Researcher: What is the target, and where does the binder sit?

Modeller: It is an archaeal protein containing a DUF2226 domain. The site is mostly helical, bordered by a strand and loops, and mixes hydrophobic and charged side chains. All structures and binding outcomes here are computed, with nothing measured.

Researcher: The target sequence is: MGEKPIIDKRFNENIDIDKRVKEGSILARIYIEVQGNDKEAAKKALESTIFGNLLEERYIDLLSVRFFDIRKDKTGDFFSGVAEIKLLSRDFRWFVSIVMRYGPSAIEIIKPHNVNLSLDEMHSILADVSEISQSYASQIMALLKDDERRMLYQRIIGKANKNLI

The starting binder, a 77-residue minibinder, is: SRRRKREIRRIRADLGFLAEALSSGDMSLDDIREAAVRLVREAVKEFVEADDERESFRLIPIMFKTVNFLRRVEDRQ

Here is the predicted structure of the unmutated complex.
């Protein structure tokens, strides 16, 4: 992405980033991909996700959003684009939650270079990951027809059985 | 595969459309919810039918994104 962004917005320019990082916050850059049936639809979908959802996250401070040119890919009928988001997350635990919920295609932690986690914090993060994953899986199973649920379960069990002994 | 990559892009595009509809109010919440449920089922189908573990791994976050969107719709109801 060496091209000029078509959206370049800045937020929270008065935040003392170095102080927040010393207090345990994570300064990061994430990249979110979008697709759409036309260029304007893709742009609107991205804006809705970022400004309608991510901006409203309680423990996240957006710092900048850069949205690059949306282009039709050579092999498909869809327009694709990438948003670069720079943000400050309250702590590493909340950042893990954001990553799981928004599914960025790429992540770069800018600061800090090291994070110390207590045993309790490690347990809490892993419990969050497990709970979020199980909650998503449970919701999926509840939405499926009987044959779809059976096929999904067999796919999961088949992989697990292949890895046993 | 080329077909599966196309389906992943379509699911993402449809999800983006529904996200815009939710934000703008152009569709009823019931209609958005119904469409979101279909997207979850379509993402699961692609996951089940994926030929190798790399494709399967790429589909897990897609399934999670569709479910997470469905939760946001349900929170609005």
């Amino acid at each position: 992405m060496g091209e000029k962004p078509i959206i370049d917005k800045r937020f929270n320019e008065n935040i003392d980033i170095d102080k927040r990082v010393k207090e345990g916050s994570i300064l990061a850059r994430i990249y979110i991909e979008v697709q759409g049936n036309d260029k304007e639809a893709a742009k609107k979908a991205l804006e809705s996700t970022i400004f309608g959802n991510l901006l409203e996250e309680r423990y996240i401070d957006l710092l900048s959003v850069r949205f690059f040119d949306i282009r039709k890919d050579k092999t498909g009928d869809f327009f694709s684009g990438v948003a670069e988001i720079k943000l400050l997350s309250r702590d590493f635990r909340w950042f893990v939650s954001i990553v799981m919920r928004y599914g960025p295609s790429a992540i770069e932690i800018i600061k800090p270079h090291n994070v110390n986690l207590s045993l309790d914090e490690m347990h809490s993060i892993l419990a969050d990951v497990s709970e979020i994953s199980q909650s998503y899986a449970s919701q999926i199973m509840a939405l499926l027809k009987d044959d779809e649920r059976r096929m999904l379960y067999q796919r999961i069990i088949g992989k697990a059985n292949k890895n046993l002994i | 595969s080329r077909r599966r990559k196309r389906e992943i892009r379509r699911i993402r595009a449809d999800l983006g459309f529904l996200a815009e509809a939710l934000s703008s109010g152009d569709m009823s919440l019931d209609d958005i919810r119904e469409a979101a449920v279909r997207l979850v089922r379509e993402a699961v189908k692609e996951f089940v039918e994926a030929d190798d573990e790399r494709e399967s791994f790429r589909l897990i976050p897609i399934m999670f994104k569709t479910v997470n969107f469905l939760r946001r719709v349900e929170d609005r109801q």

What happens with p.Ala19Ile, in the binder's first helix?

Modeller: Predicted affinity is higher. Ala19 makes a backbone hydrogen bond to the target's Ser48, whereas Ile19 rests against target Ala45. Binder Val40 and Phe64 also gain contact with target Ile140. The larger hydrophobic side chain probably fills space over the small alanine. This becomes the best design so far.

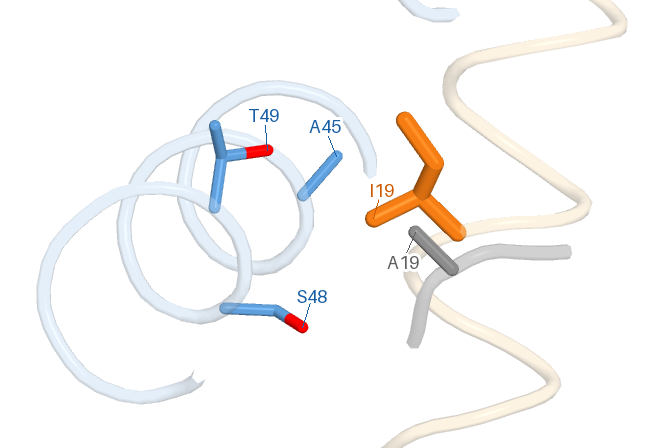
The p.Ala19Ile substitution near Ala45 and Ser48, with the old side chain gray, the new one orange and target residues blue. Throughout, dashed lines are the polar contacts of just the one model drawn; the text follows the consensus of the predictions, so the two can differ.

Researcher: On that design, what about p.Ile19Leu + p.Val40Ala + p.Arg41Pro + p.Val48Leu, the last three in the second helix?

Modeller: Predicted affinity is much lower, and the binder cannot be placed reliably. Beforehand, Val40 touches the target's Ile140 and Leu143, Val48 touches its Met151 and Leu152, and Arg41 forms a salt bridge with its Glu148. Proline removes that charge and may disrupt the helix, but the substitutions cannot be judged separately.

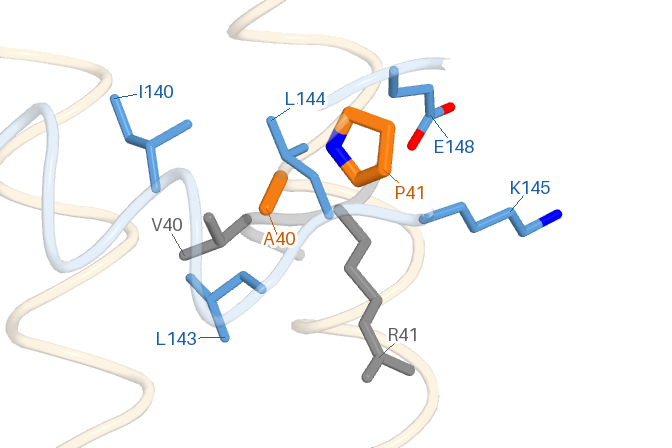
The p.Arg41Pro and p.Val40Ala substitutions beside target Ile140, Leu143 and Glu148.

Researcher: And p.Lys65Gln, in the third helix?

Modeller: Predicted affinity is essentially unchanged. Both side chains hydrogen-bond to the backbone of target Gly103, and glutamine also leans on target Tyr102. A neutral donor seems to serve as well as a charged one. Lys65 stays.

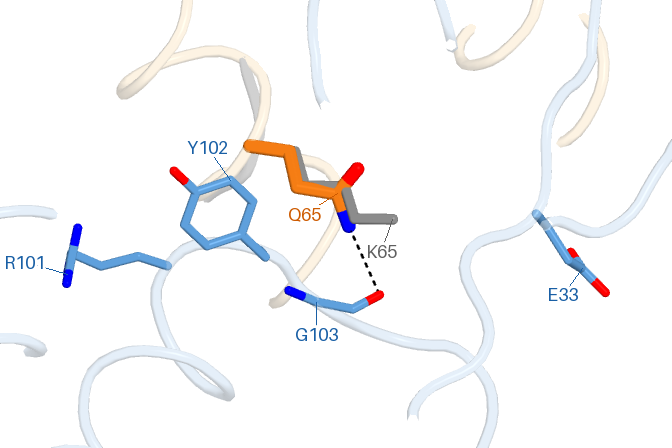
The p.Lys65Gln substitution near target Tyr102 and Gly103.

Researcher: What does p.Glu20Leu do in the first helix?

Modeller: It is predicted to destabilize the complex greatly. Glutamate and leucine both lie against the target's Ala41 and Lys44, so the contacts do not explain the drop. Perhaps a hydrophobic side chain is poorly suited to this spot beside a lysine.

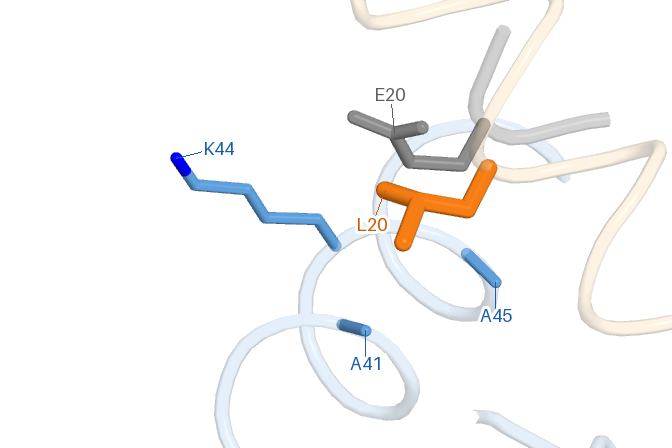
The p.Glu20Leu substitution beside target Ala41 and Lys44.

Researcher: How about p.Pro61Gln, in the third helix?

Modeller: The predicted stability of the complex hardly moves. Pro61 has no lasting contact with the target, and glutamine only grazes its Gly103 and Pro104, while binder Leu70 loses contact with target Leu143. The position appears peripheral, and proline stays.

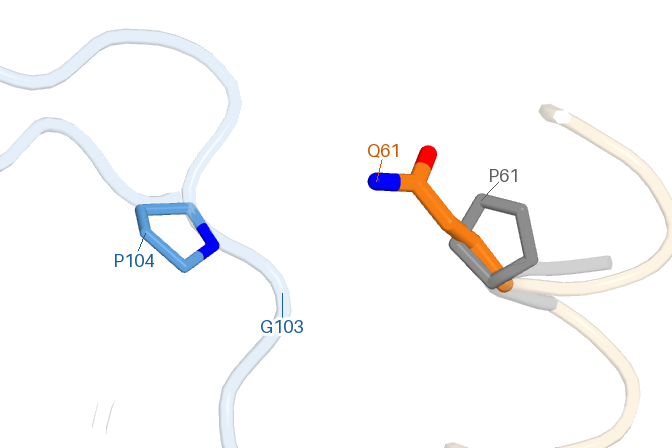
The p.Pro61Gln substitution near target Gly103 and Pro104.

Researcher: What follows from p.Glu20Arg + p.Asp51Glu?

Modeller: Predicted affinity is lower. Arg20 keeps the contacts with target Ala41 and Lys44, and position 51, in a binder loop, stays clear of the target with either residue. Placing a positive charge beside Lys44 is a plausible cause, though this pair does not isolate it.

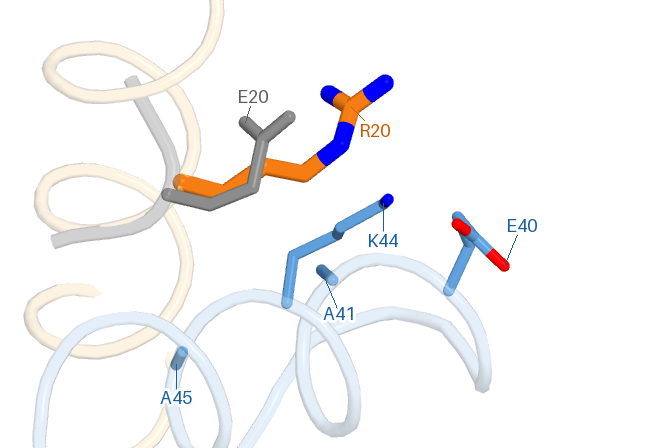
The p.Glu20Arg substitution beside target Ala41 and Lys44.

Researcher: And p.Arg9Tyr + p.Arg41Phe, in the first and second helices?

Modeller: Together they are predicted to destabilize the complex severely, leaving its arrangement uncertain. Arg9 normally pairs with target Asp73 and lies against Phe78, while Arg41 pairs with target Glu148. Uncharged aromatic rings cannot supply those salt bridges, and either loss could matter.

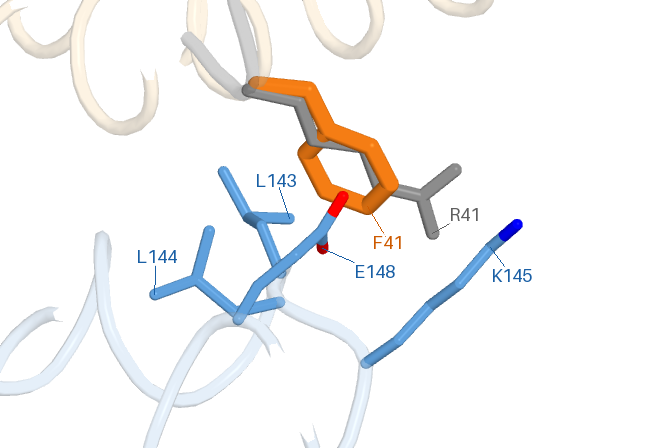
The p.Arg41Phe substitution, laid onto the earlier design's pose, near target Lys145 and Glu148.

Researcher: What about p.Arg12Met, in the first helix?

Modeller: Predicted affinity stays about level. Arg12 makes a salt bridge to target Glu33 and a hydrogen bond to Gln35, whereas methionine simply rests on Gln35. Those polar bonds look dispensable. The best design so far still carries only p.Ala19Ile.

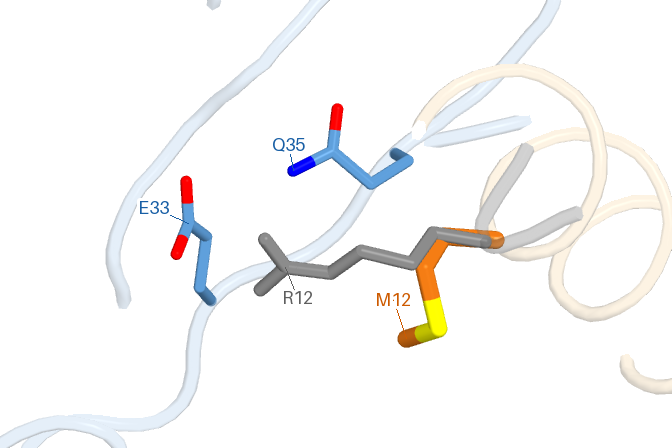
The p.Arg12Met substitution near target Glu33 and Gln35.

Researcher: How does p.Gly16Thr + p.Arg58Ala fare, in the first and third helices?

Modeller: The pair is predicted to stabilize the complex. Gly16 only brushes the target. Threonine nestles among target Val34, Gln35, Gly36, Ala42 and Ala45, and hydrogen-bonds to the backbone of Gln35. Position 58 has no persistent target contact before or after. Filling the gap between the target's strand and helix is the likelier explanation, although threonine is not tested alone. Both substitutions join the best design so far.

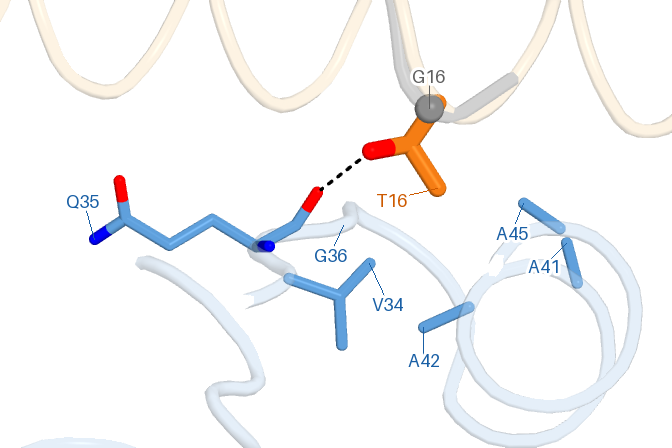
The p.Gly16Thr substitution among target Val34, Gln35, Gly36, Ala42 and Ala45.

Researcher: From there, what does p.Arg9Lys + p.Arg41Tyr do?

Modeller: Predicted affinity falls a long way. Lys9 keeps the salt bridge to target Asp73 but lacks the one Arg9 makes to Asp77 in this design. Tyr41 touches target Leu144, Glu148 and Leu152, with no charge to pair with Glu148. Nearby, binder Val44 and Phe47 lose contact with target Leu144 and Leu152, respectively. The ring may unsettle the second helix, but the lysine could contribute too.

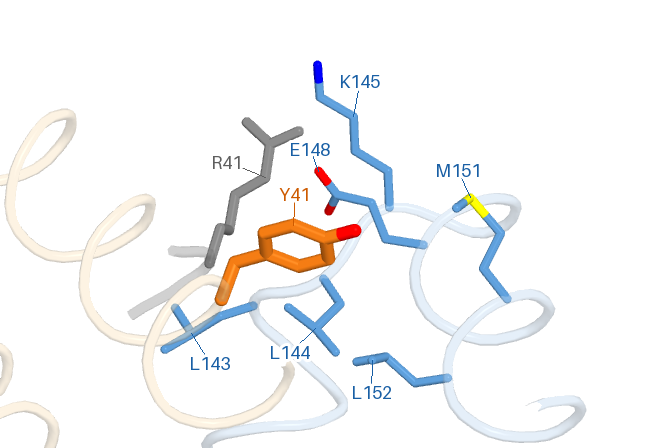
The p.Arg41Tyr substitution near target Leu144, Glu148 and Leu152.

Researcher: And p.Glu20Ser?

Modeller: There is no appreciable change in predicted affinity. Serine still touches target Ala41 but no longer reaches Lys44. A negative charge is therefore apparently unnecessary, and a small polar residue fits where leucine fares badly. Glu20 stays.

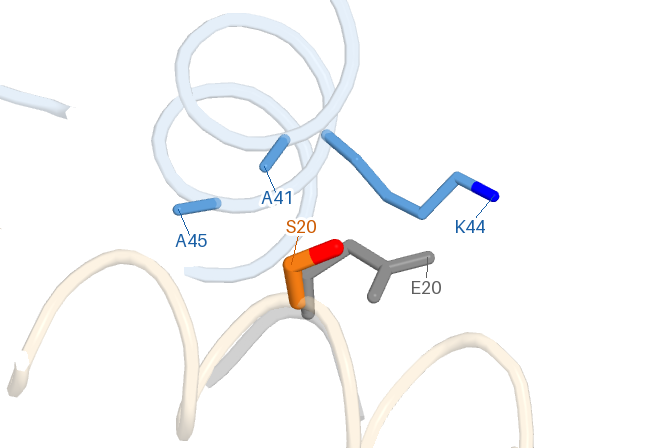
The p.Glu20Ser substitution beside target Ala41 and Lys44.

Researcher: What about p.Arg9Phe + p.Arg12Lys + p.Arg41Asn + p.Phe64Tyr, spread over all three helices?

Modeller: This variant is predicted to destabilize the complex heavily. Phe9 keeps contact with target Gln35 and Phe78 but cannot form salt bridges to Asp73 and Asp77. Lys12 lacks the hydrogen bond to Gln35. Asn41 bonds to the backbone of target Leu143 and Lys145, giving up the Glu148 salt bridge. Tyr64 adds target Ile140 to its contact with Tyr136. The lost charge pairs are the likeliest cause, though no substitution is isolated.

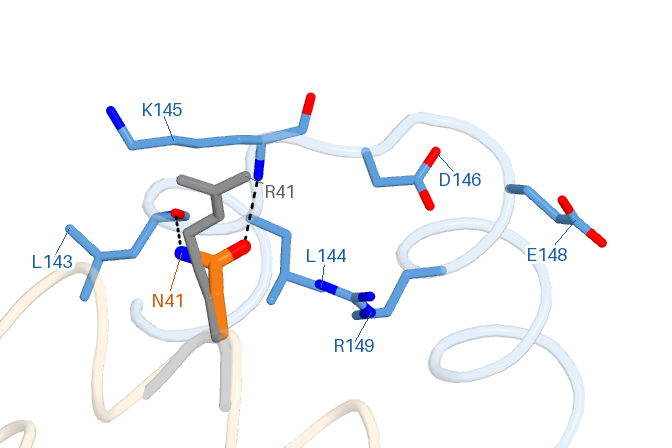
The p.Arg41Asn substitution near target Leu143, Lys145 and Glu148.

Researcher: And p.Arg12Gln + p.Ser24Thr in the first helix, combined with p.Phe64Ile + p.Arg72Asp in the third?

Modeller: Predicted affinity is higher with this set. Ile64 keeps phenylalanine's contact with target Tyr136 and also meets Arg101. Gln12 lies against target Gln35 without arginine's hydrogen bond. Thr24 newly skims target Lys44, and Asp72 has only faint contact with target Asn53, where arginine sits closely. Isoleucine may fit its space better, but these modest shifts do not clearly explain the gain. All four enter the best design so far.

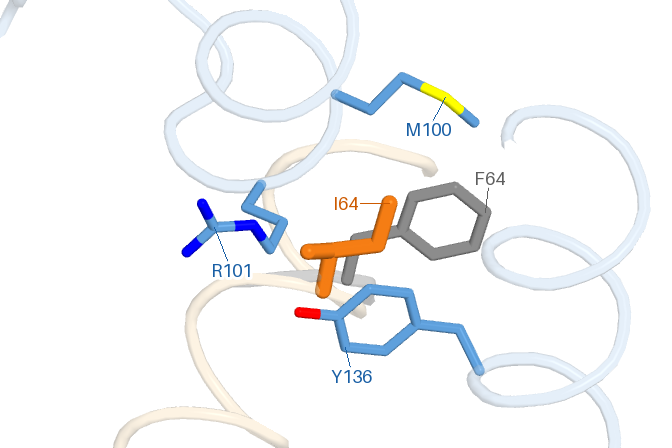
The p.Phe64Ile substitution near target Arg101 and Tyr136.

Researcher: What does p.Arg10Leu do in that design's first helix?

Modeller: It leaves predicted affinity much as it is. Both residues lie against target Phe78, suggesting that arginine's hydrocarbon stem, more than its charge, makes this contact. Arg10 stays.

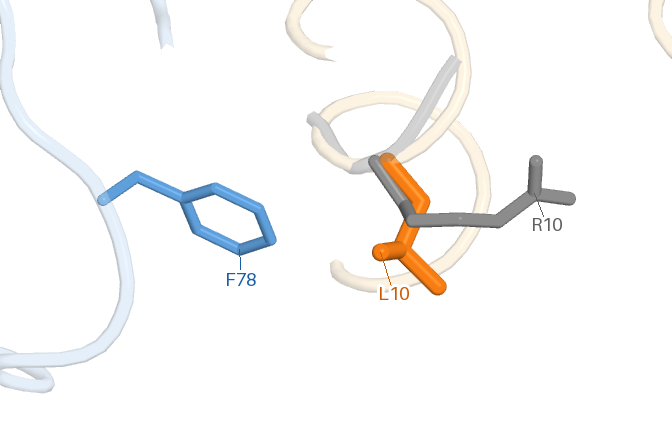
The p.Arg10Leu substitution beside target Phe78.

Researcher: How about p.Thr16Ile + p.Glu20Arg + p.Val44Phe + p.Asn68Phe, again across all three helices?

Modeller: Predicted affinity is far lower, and no dependable binding arrangement emerges. Beforehand, Thr16 hydrogen-bonds to the backbone of target Gln35, Val44 sits against target Leu144 and Leu152, and Asn68 hydrogen-bonds to target Tyr136 and the Arg101 backbone. The substitutions remove polar groups, add bulk and bring a positive charge toward target Lys44. Any of these could be responsible.

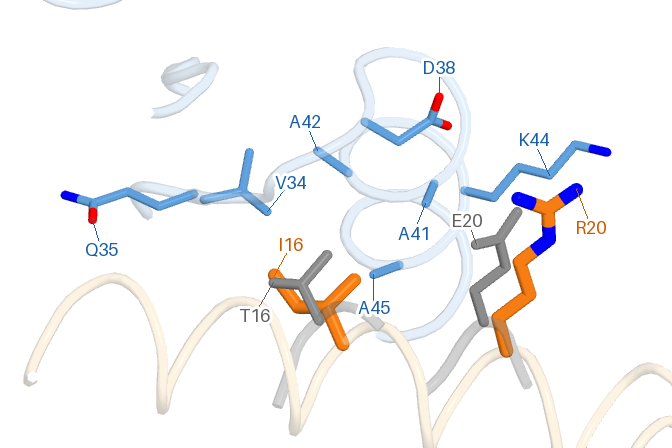
The p.Thr16Ile and p.Glu20Arg substitutions near target Gln35, Ala41 and Lys44.

Researcher: Which design is best overall?

Modeller: The one carrying p.Arg12Gln + p.Gly16Thr + p.Ala19Ile + p.Ser24Thr + p.Arg58Ala + p.Phe64Ile + p.Arg72Asp. Its predicted affinity is much higher than the starting binder's, and its interface is modelled with confidence.

Its sequence is: SRRRKREIRRIQADLTFLIEALSTGDMSLDDIREAAVRLVREAVKEFVEADDERESFALIPIMIKTVNFLRDVEDRQ

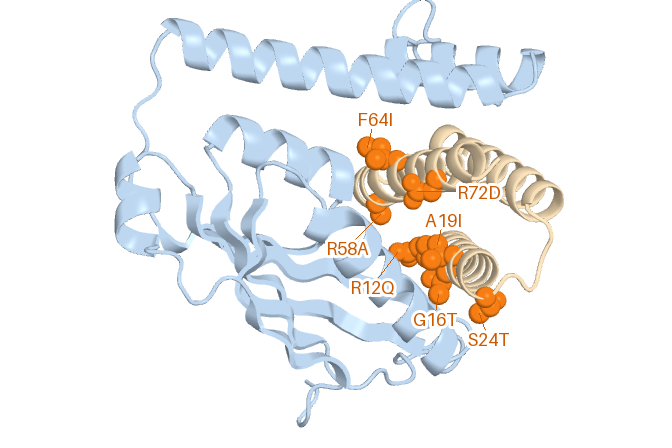
The final complex, with the target pale blue, the binder pale orange and side chains that differ from the start as orange spheres.

Researcher: So what does this target want from a binder?

Modeller: In the first helix, the predictions favor isoleucine at binder position 19, over target Ala45, and probably threonine at 16, bonding to the Gln35 backbone. Position 20 suits glutamate or serine.

They favor keeping Arg9 toward target Asp73 and Arg41 toward target Glu148. Every variant replacing either has much lower predicted affinity, although neither is changed alone.

The modelled hydrophobic contact runs from binder Val37, Val40, Val44, Phe47, Val48 and Leu70 onto target Leu143, Leu144, Met151 and Leu152. Binder Ile64, Val67 and the hydrogen-bonding Asn68 meet target Tyr136. Positions 10, 12, 61 and 65 tolerate the alternatives tried singly.

The predictions argue against leucine at 20 and, less certainly, arginine there, proline at 41, and bulky rings in place of the salt-bridging arginines, Val44 or Asn68.